# Shaping an antibody against a plasmid killer protein

An arginine sits on a helix of the plasmid maintenance system killer protein from Pasteurellaceae, right after an isoleucine. It offers an antibody two kinds of chemistry: a charged tip for polar partners and a long hydrocarbon stem for greasy ones.

The target sequence: MIMHFACPDTKRFFNGERFVRFISCERLAIRKLQQLNAATSLEFLTKLPNNKLETTLYNHVSYYNLKINEQWSLLFLWDHNSPTDVKLVDMKEV

The starting antibody Fv: VH: EVQLVQSGAEVKKPGSSVKVSCKASGGTFSDSAISWVRQAPGQGLEWMGGIDLFIGIINYAQKFQGRVTITADESTSTAYMELSSLRSEDTAVYYCARRGSYYFRSPTDFASWGQGTLVTVSS VL: NFMLTQPHSVSESPGKTVTISCTRSSGKIGSGYVYWYQQRPGSAPTTVIYRSNKRPSGVPDRFSGSIDSSSNSASLTISGLKTEDEADYYCQSTGGGGIIKVFGGGTKLTVL

Predicted structure:
């Protein structure tokens, strides 16, 4: 279960609010967020179809990176079997 | 206007298996989740497990882990539940129930229910 | 890994108000949504409350749901009771990020 979100927009989007800037990735982003929320381990995420789990430096911290498409990724940390610091990120701006 | 139609009643011997089908019509099958819930005579509702086609997972209640197998055929919009090593206490009505899509923020976890399938386990 | 406890039965007269409780044994009641189902004899369950306090289309506004963090419980309140409200009522919640489903034991409502 997602314990913490890194930004209010990602939390509101997860709860069903639509955002114009997320429209191009909306369905895939919702799917990945729901997969992340269901995850009990990082291995669980890697077993799902079409998931590539990598690491990325973001603000000097090594985040897990669940790629959504060529532009968007889901960045998060992992603490006590739960995703934390979860954020949808436009990778063109990183 | 999602409808769920289940296969007919079955009588089984102890130690055998049963496979119940649940055909969905209406909505988009691949965006939904199908759960299986049973109710023994005079008893309450008991969740057995489910398949979530949107996120691509299958989960089972711990009580049924190892005895239940849940599958789906997207080409026919049909979910299946197979329960093995049947015992007399497995006599129940077995329901399939559909959760709406995350994408539409549908009203309920179990928005639609099948009519139920009576499975009787007797010697 | 948690249980939902409901009273076995409740009864009340037509026109009155009844409240059916649903108490969570471990973890916080607010960590997941609570759903309420009505089941008449011989029929499949139907939803009367979803996402803790919302009604599906067609469910009368005399049905309401609430959460009480201090008692770690949810409640279904039915005001203006009608004889047609006589049924079994089940609460349901989730664990494991919405994956694990747990039903309460059910409450038989009798309208006298």
């Amino acid at each position: 279960m997602i314990m913490h979100f890194a930004c209010p927009d990602t939390k509101r989007f997860f709860n069903g609010e639509r955002f114009v800037r997320f429209i191009s990735c909306e369905r895939l982003a919702i799917r990945k967020l729901q997969q992340l929320n269901a995850a009990t381990s990082l291995e669980f995420l890697t077993k799902l179809p079409n998931n590539k789990l990598e690491t990325t430096l973001y603000n000097h911290v090594s985040y897990y990176n669940l790629k959504i498409n060529e532009q968007w990724s889901l960045l998060f940390l992992w603490d006590h079997n739960s995703p934390t610091d979860v954020k949808l990120v436009d990778m063109k701006e990183v | 206007e999602v409808q769920l139609v289940q296969s007919g009643a079955e009588v089984k011997k102890p130690g055998s298996s049963v496979k119940v089908s649940c055909k969905a019509s209406g909505g988009t099958f691949s965006d939904s989740a199908i759960s299986w819930v049973r109710q023994a005579p005079g008893q309450g509702l008991e969740w057995m497990g489910g398949i979530d086609l949107f996120i691509g997972i299958i989960n089972y209640a711990q009580k049924f882990q190892g005895r239940v197998t849940i599958t789906a055929d997207e080409s026919t919009s049909t979910a299946y539940m197979e329960l093995s090593s049947l015992r007399s206490e497995d006599t129940a009505v077995y329901y399939c129930a559909r959760r709406g899509s995350y994408y539409f923020r549908s009203p309920t976890d179990f928005a639609s229910w099948g009519q139920g399938t009576l499975v009787t386990v007797s010697s | 890994n948690f249980m939902l406890t409901q009273p076995h039965s409740v009864s009340e007269s037509p026109g009155k108000t009844v409240t059916i409780s649903c108490t969570r044994s471990s973890g916080k009641i607010g960590s997941g949504y609570v759903y309420w189902y009505q089941q008449r004899p011989g029929s499949a369950p139907t939803t009367v409350i979803y996402r803790s306090n919302k009604r599906p289309s067609g469910v009368p506004d005399r049905f309401s749901g609430s959460i009480d963090s201090s008692s770690n419980s949810a409640s279904l309140t039915i005001s203006g009771l009608k004889t047609e409200d006589e049924a079994d009522y089940y609460c349901q919640s989730t664990g494991g990020g919405g994956i694990i489903k747990v039903f309460g034991g059910g409450t038989k409502l009798t309208v006298l």

Every structure and binding verdict here comes from computation, not experiment. Antibody residues are marked HC (heavy chain) or LC (light chain) and numbered sequentially along each chain; unmarked residues belong to the target.

That arginine is Arg31. At the start, HC Phe54 in CDR-H2 rests against it, Arg27 and Ile30, while HC Ile55 covers Gln34 and Gln35, and HC Ile57 meets Phe44 and Leu48. HC Asp31 in CDR-H1 forms a salt bridge with Arg27, and CDR-H3 and CDR-L3 add further contacts. Each round mutates the best design so far, called the reference, and is compared with it.

## Round 1: What do HC Phe54Tyr/Tyr102Gln and LC Ile99Leu do?

Result: Predicted affinity is far lower, and the starting design remains the reference.

Originally, HC Phe54 lies against the helix, HC Tyr102 against Gln34 and LC Ile99 against Ala38. The variant cannot be placed reliably, so its contacts are unknown. An added hydroxyl at HC 54 may be hard to accommodate, but any of these mutations could be responsible.

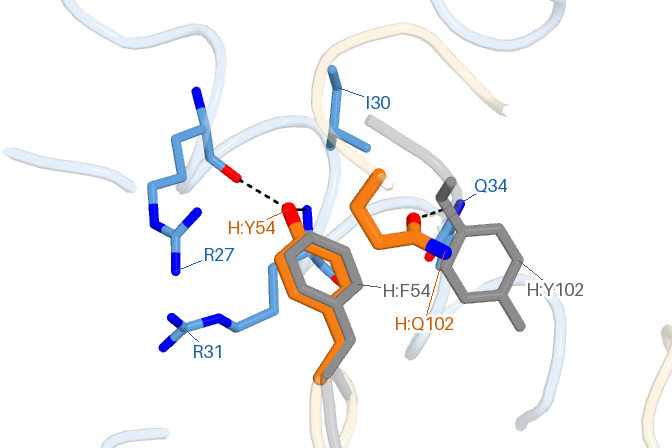
HC Phe54Tyr/Tyr102Gln near Arg27, Ile30, Arg31 and Gln34, with old side chains gray, new ones orange and target residues blue. These views use one predicted model apiece and draw its polar contacts as dashes; some don't hold up in repeat predictions, and the text doesn't count them.

## Round 2: How do HC Arg105Gly and LC Arg51Asp fare?

Result: The variant scores about level with the reference and is not kept.

HC Arg105 in CDR-H3 loses its contact with Gly16 on becoming glycine, while neighbouring HC Phe104 gains one with Arg18, perhaps in compensation. LC 51 in CDR-L2 makes no lasting contact with either charge.

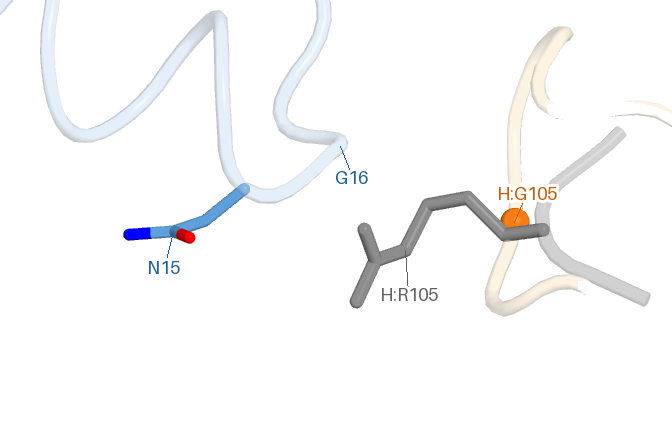
HC Arg105Gly beside Asn15 and Gly16.

## Round 3: What follows from HC Phe54Met and LC Gly97Asn?

Result: The pair is predicted to weaken binding greatly, so the reference stands.

Methionine replaces the flat ring lying on Arg27, Ile30 and Arg31 with a flexible chain. In CDR-L3, asparagine adds a side chain where LC Gly97 only grazes Asn37. With no dependable model of the new complex, contacts cannot tell us which change matters.

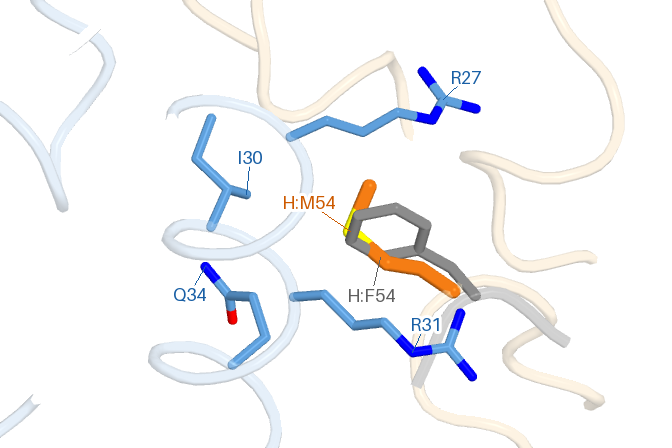
HC Phe54Met with Arg27, Ile30, Arg31 and Gln34.

## Round 4: What is the effect of HC Gly56Glu/Tyr102Asp?

Result: Predicted affinity is higher, and this becomes the reference.

HC Gly56 merely brushes Leu48, whereas glutamate forms a salt bridge with Arg31 and leans on Pro49. HC Asp102 gives up the tyrosine's contact with Gln34, which HC Phe54 now touches, and HC Tyr103 stops packing against Glu26. The new charge pair plausibly outweighs these losses, though neither mutation is tested alone.

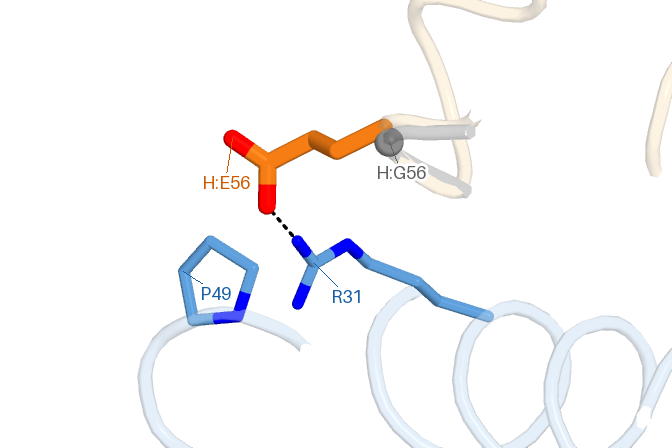
HC Gly56Glu next to Arg31 and Pro49.

## Round 5: Where do HC Ser106Arg/Thr108Asp and LC Gly97Asn lead?

Result: The combination scores above the reference, and all three mutations carry forward.

Unlike the serine, HC Arg106 reaches Gln34, lying against it and forming a hydrogen bond. HC 108 stays out of contact. LC Gly97, whose backbone by now bonds to Asn37, becomes an asparagine that touches Met1 and hydrogen-bonds to the backbones of Met1 and Asn37.

Either new polar attachment could explain the gain. Since LC Gly97Asn is tolerated here, HC Phe54Met looks the likelier culprit in round 3.

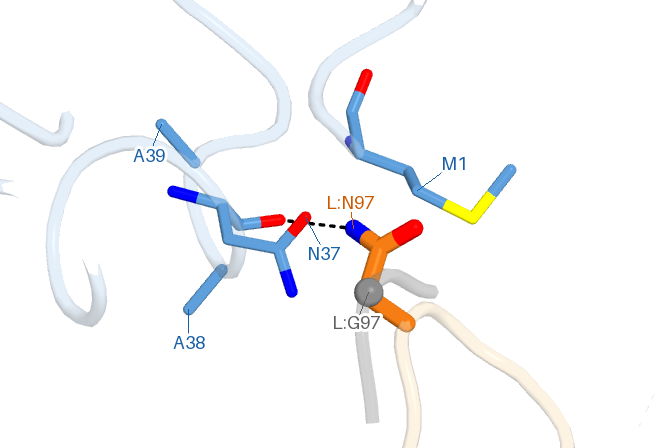
LC Gly97Asn among Met1, Asn37, Ala38 and Ala39.

## Round 6: What about HC Pro107Ala and LC Gly30Ser?

Result: Predicted affinity is essentially unchanged, and neither mutation is adopted.

Neither position engages the target steadily, before or after. LC Asn97 loses its hydrogen bond to the Met1 backbone, which suggests that this bond contributes little.

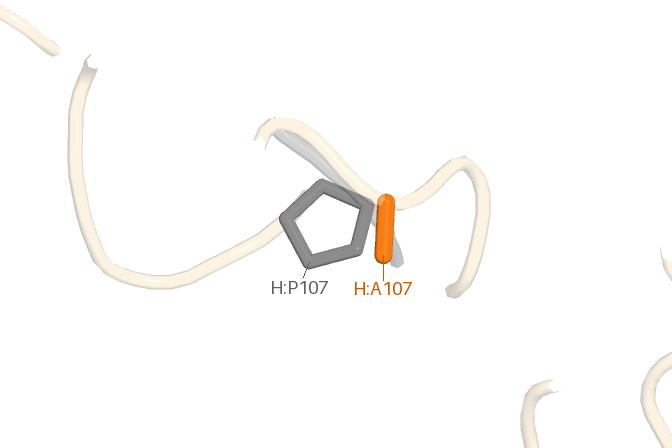
HC Pro107Ala, with no target residue close enough to draw.

## Round 7: How does HC Tyr103Ile/Phe104Val/Arg105Lys compare?

Result: This CDR-H3 rewrite is expected to hurt binding and is dropped.

In the reference, HC Phe104 nestles among Phe13, Gly16, Glu17, Arg18, Glu26 and Ile30. The smaller valine retains only Gly16, Arg18 and Glu26. HC Ile103 still covers Arg27 and Ile30 but lacks tyrosine's hydrogen bond to Glu26. HC Lys105 just skims Gly16, whose backbone the arginine bonds to. Thinner packing and lost hydrogen bonds may both contribute.

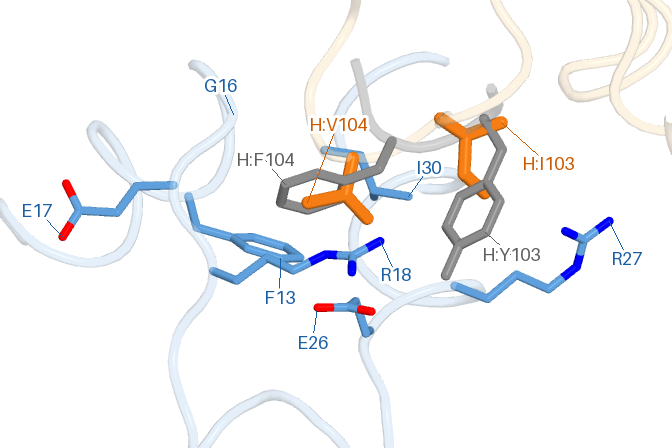
HC Tyr103Ile/Phe104Val with target residues including Phe13, Arg18, Glu26, Arg27 and Ile30.

## Round 8: What comes of HC Phe104Asp and LC Ile99Val?

Result: The variant scores far below the reference, which stays.

No trustworthy bound arrangement emerges. Aspartate would put a negative charge where the ring touches Glu17, Glu26 and the nonpolar Phe13 and Ile30, a likely mismatch. Shortening LC Ile99 could also loosen its contact with Ala38.

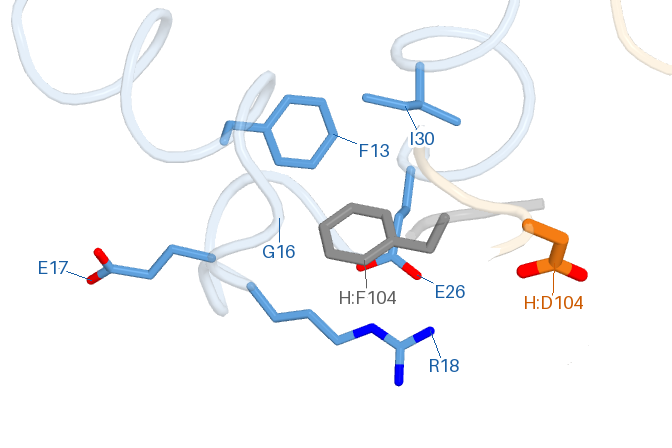
HC Phe104Asp laid onto the earlier design's pose, near Phe13, Glu17, Glu26 and Ile30.

## Round 9: What changes with HC Asp31Gln and LC Asn97Val?

Result: Predicted affinity is lower, so both are discarded.

Neutral HC Gln31 still touches Arg27 but cannot reproduce aspartate's salt bridge. LC Val97 rests on Thr40 instead of bonding to the Met1 and Asn37 backbones. A new hydrogen bond from LC Arg51 to the Asn15 backbone apparently fails to offset these polar losses.

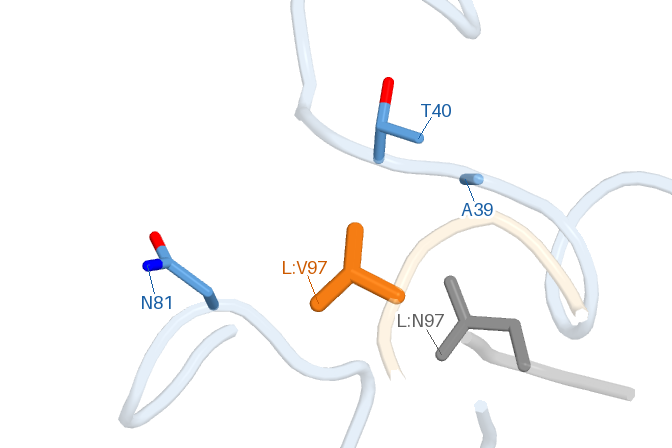
LC Asn97Val near Ala39, Thr40 and Asn81, with the old binder laid onto the new pose.

## Round 10: How do HC Phe110Gln and LC Gly32Ser perform?

Result: Together they are predicted to weaken binding, and the reference is retained.

Neither position has a lasting target contact in either design, so the contacts do not explain this. An indirect effect on loop shape is one possibility.

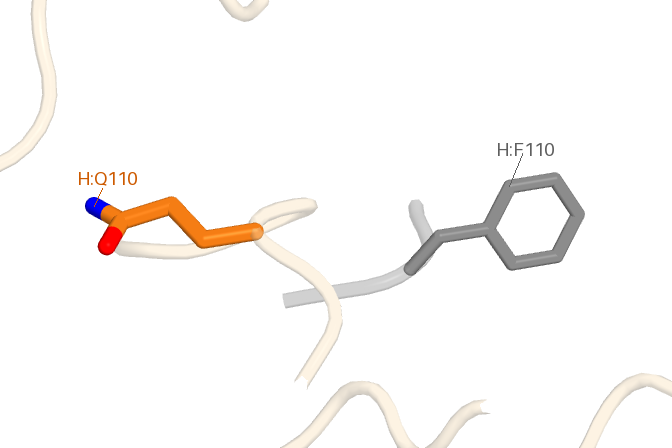
HC Phe110Gln, with the old binder laid onto the new pose and no target residue near enough to show.

## Round 11: What does HC Phe104Gln/Arg105His do?

Result: It scores below the reference and is set aside.

HC Gln104 only brushes Gly16, Arg18 and Glu26, leaving the ring's nonpolar partners behind. HC His105 loses the bond to the Gly16 backbone and grazes Gln34. Elsewhere, LC Asn97 gains a bond to the Ala39 backbone, and HC Glu56 slips off Pro49. As in round 7, reduced packing at HC 104 is a plausible cost, again entangled with a change at HC 105.

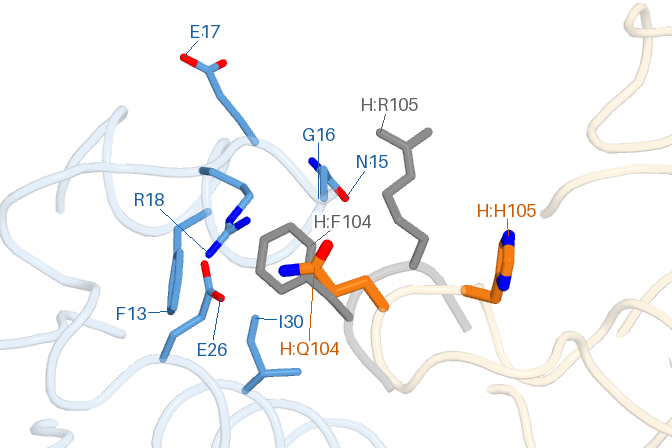
HC Phe104Gln/Arg105His with target residues including Phe13, Gly16, Arg18, Glu26 and Ile30.

## Round 12: What happens with HC Phe54Asp/Ile55Thr?

Result: The pair is expected to hurt binding badly, leaving the reference in place.

Between them, the original side chains cover Arg27, Ile30, Arg31, Gln34 and Gln35. Aspartate might seem a natural partner for the arginines, yet the variant finds no convincing position on the target. This stretch of helix probably favors nonpolar bulk, which both mutations remove.

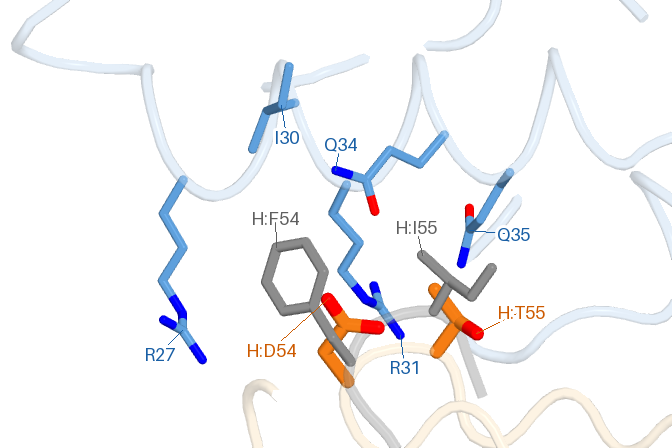
HC Phe54Asp/Ile55Thr laid onto the earlier design's pose, beside Arg27, Ile30, Arg31, Gln34 and Gln35.

## Round 13: How do HC Glu56Tyr and LC Asn53Asp compare?

Result: They are predicted to strengthen binding, and both enter the reference.

HC Tyr56 trades the salt bridge to Arg31 for a hydrogen bond, lies along that arginine and keeps the Pro49 contact. HC Ile55 now touches Arg31 too. Tyrosine may suit the spot because it offers both a polar tip and a broad surface. LC 53 has no steady target contact either way, making HC 56 the likelier, though unproven, source of the gain.

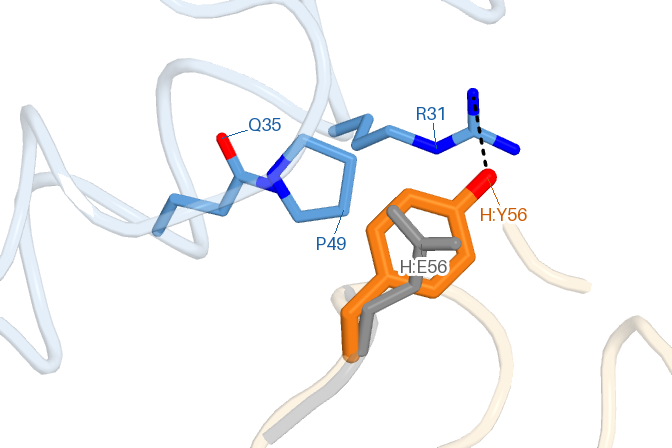
HC Glu56Tyr alongside Arg31, Gln35 and Pro49.

## Round 14: Where does HC Phe54Arg/Phe104Leu lead?

Result: Predicted affinity is much lower, and the reference holds.

The complex is too uncertain to read. Arginine at HC 54 would bring positive charge toward Arg27 and Arg31, while leucine at HC 104 might not span the ring's patch around Phe13 and Ile30. Their effects cannot be separated.

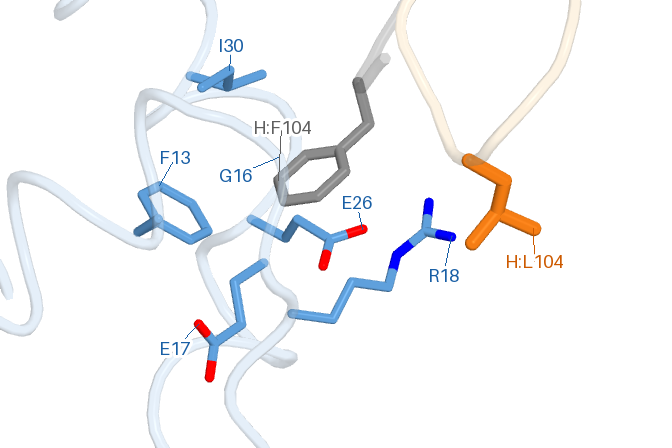
HC Phe104Leu laid onto the earlier design's pose, near Phe13, Arg18, Glu26 and Ile30.

## Round 15: What about HC Asp31Ile/Phe54Tyr?

Result: This variant scores far below the reference and goes no further.

Isoleucine removes the charge that pairs with Arg27, and tyrosine adds a hydroxyl to the ring against the helix. New contacts cannot be assigned reliably. The echo of round 1, which shares HC Phe54Tyr, suggests that even this small addition is poorly tolerated.

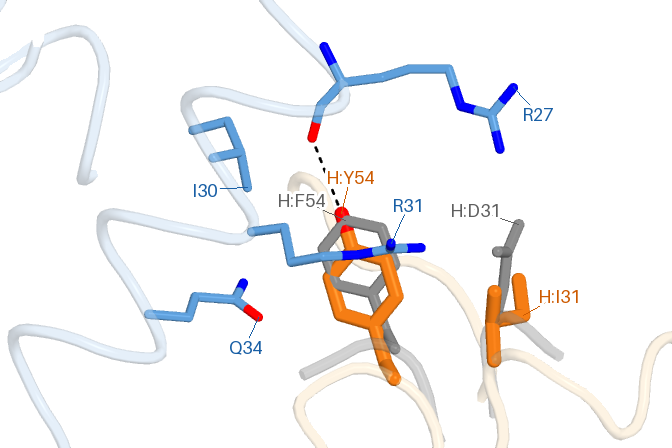
HC Asp31Ile/Phe54Tyr with Arg27, Ile30, Arg31 and Gln34.

## Round 16: What is the effect of HC Tyr56Glu/Gly100Ile and LC Ile99Leu?

Result: The set is expected to hurt binding and is not carried forward.

Glutamate at HC 56 touches Pro49 but does not recover its earlier salt bridge, and HC Ile55 also loses Arg31. LC Leu99 preserves the Ala38 contact, while HC 100 stays off the target. Losing the contacts around Arg31 is the most visible explanation, consistent with round 13.

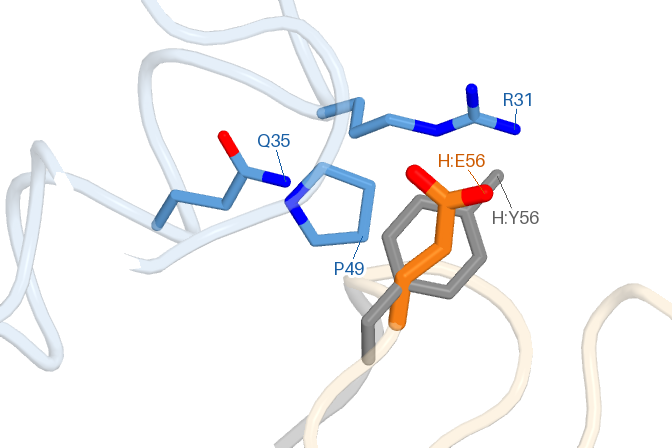
HC Tyr56Glu near Arg31, Gln35 and Pro49.

## Round 17: How does HC Phe54Met/Ile55Pro/Arg106Asn fare?

Result: It is predicted to weaken binding sharply, so the reference is unchanged.

No reliable complex is available, but each mutation threatens something. Methionine removes the ring on the helix. Proline constrains the backbone where HC Ile55 hydrogen-bonds to Gln35, and asparagine may be too short to reach Gln34 as HC Arg106 does.

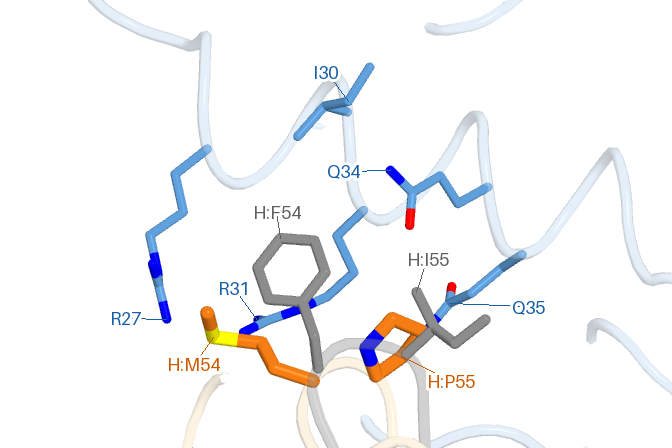
HC Phe54Met/Ile55Pro laid onto the earlier design's pose, with Arg27, Ile30, Arg31, Gln34 and Gln35.

## What this target wants

The best design comes from round 13, with predicted affinity far higher than the start and a confidently modelled interface. It carries HC Gly56Tyr/Tyr102Asp/Ser106Arg/Thr108Asp and LC Asn53Asp/Gly97Asn.

Its sequence: VH: EVQLVQSGAEVKKPGSSVKVSCKASGGTFSDSAISWVRQAPGQGLEWMGGIDLFIYIINYAQKFQGRVTITADESTSTAYMELSSLRSEDTAVYYCARRGSDYFRRPDDFASWGQGTLVTVSS VL: NFMLTQPHSVSESPGKTVTISCTRSSGKIGSGYVYWYQQRPGSAPTTVIYRSDKRPSGVPDRFSGSIDSSSNSASLTISGLKTEDEADYYCQSTGGNGIIKVFGGGTKLTVL

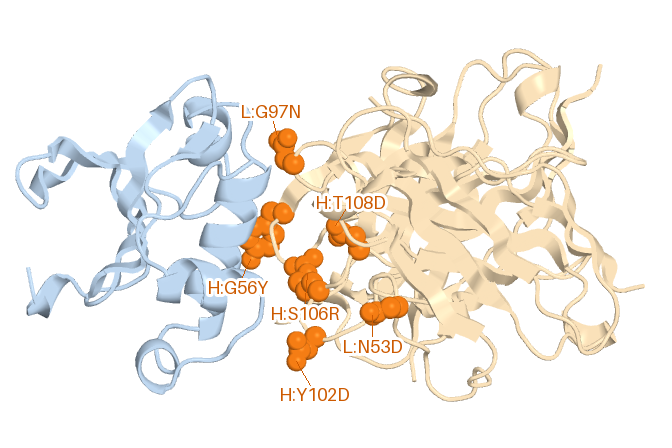
The final complex, with the target pale blue, the binder pale orange and side chains that differ from the start as orange spheres.

The predictions favor an aromatic core: HC Phe54 against Arg27, Ile30 and Arg31, and HC Phe104 among Phe13, the Gly16 to Arg18 loop, Glu26 and Ile30. Tyrosines appear to suit spots that combine packing with a hydrogen bond, as HC Tyr56 bonds to Arg31 and HC Tyr103 to Glu26. Nonpolar HC Ile55, HC Ile57 and LC Ile99 extend the surface to Gln35, Phe44 and Ala38, respectively.

Around that core, the favored design has an acid at HC 31 for Arg27, and long hydrogen-bond donors at HC 105 and HC 106 for the Gly16 backbone and Gln34. LC Asn97 rests on Met1, although its earlier hydrogen bonds are absent from the final model.

Because mutations always come in groups, individual preferences remain inferences. The clearest warning is against replacing HC Phe54: every variant that does so has far lower predicted affinity. The predictions also disfavor smaller or polar side chains at HC 104, removing the charge at HC 31, and giving up the packing around Arg31.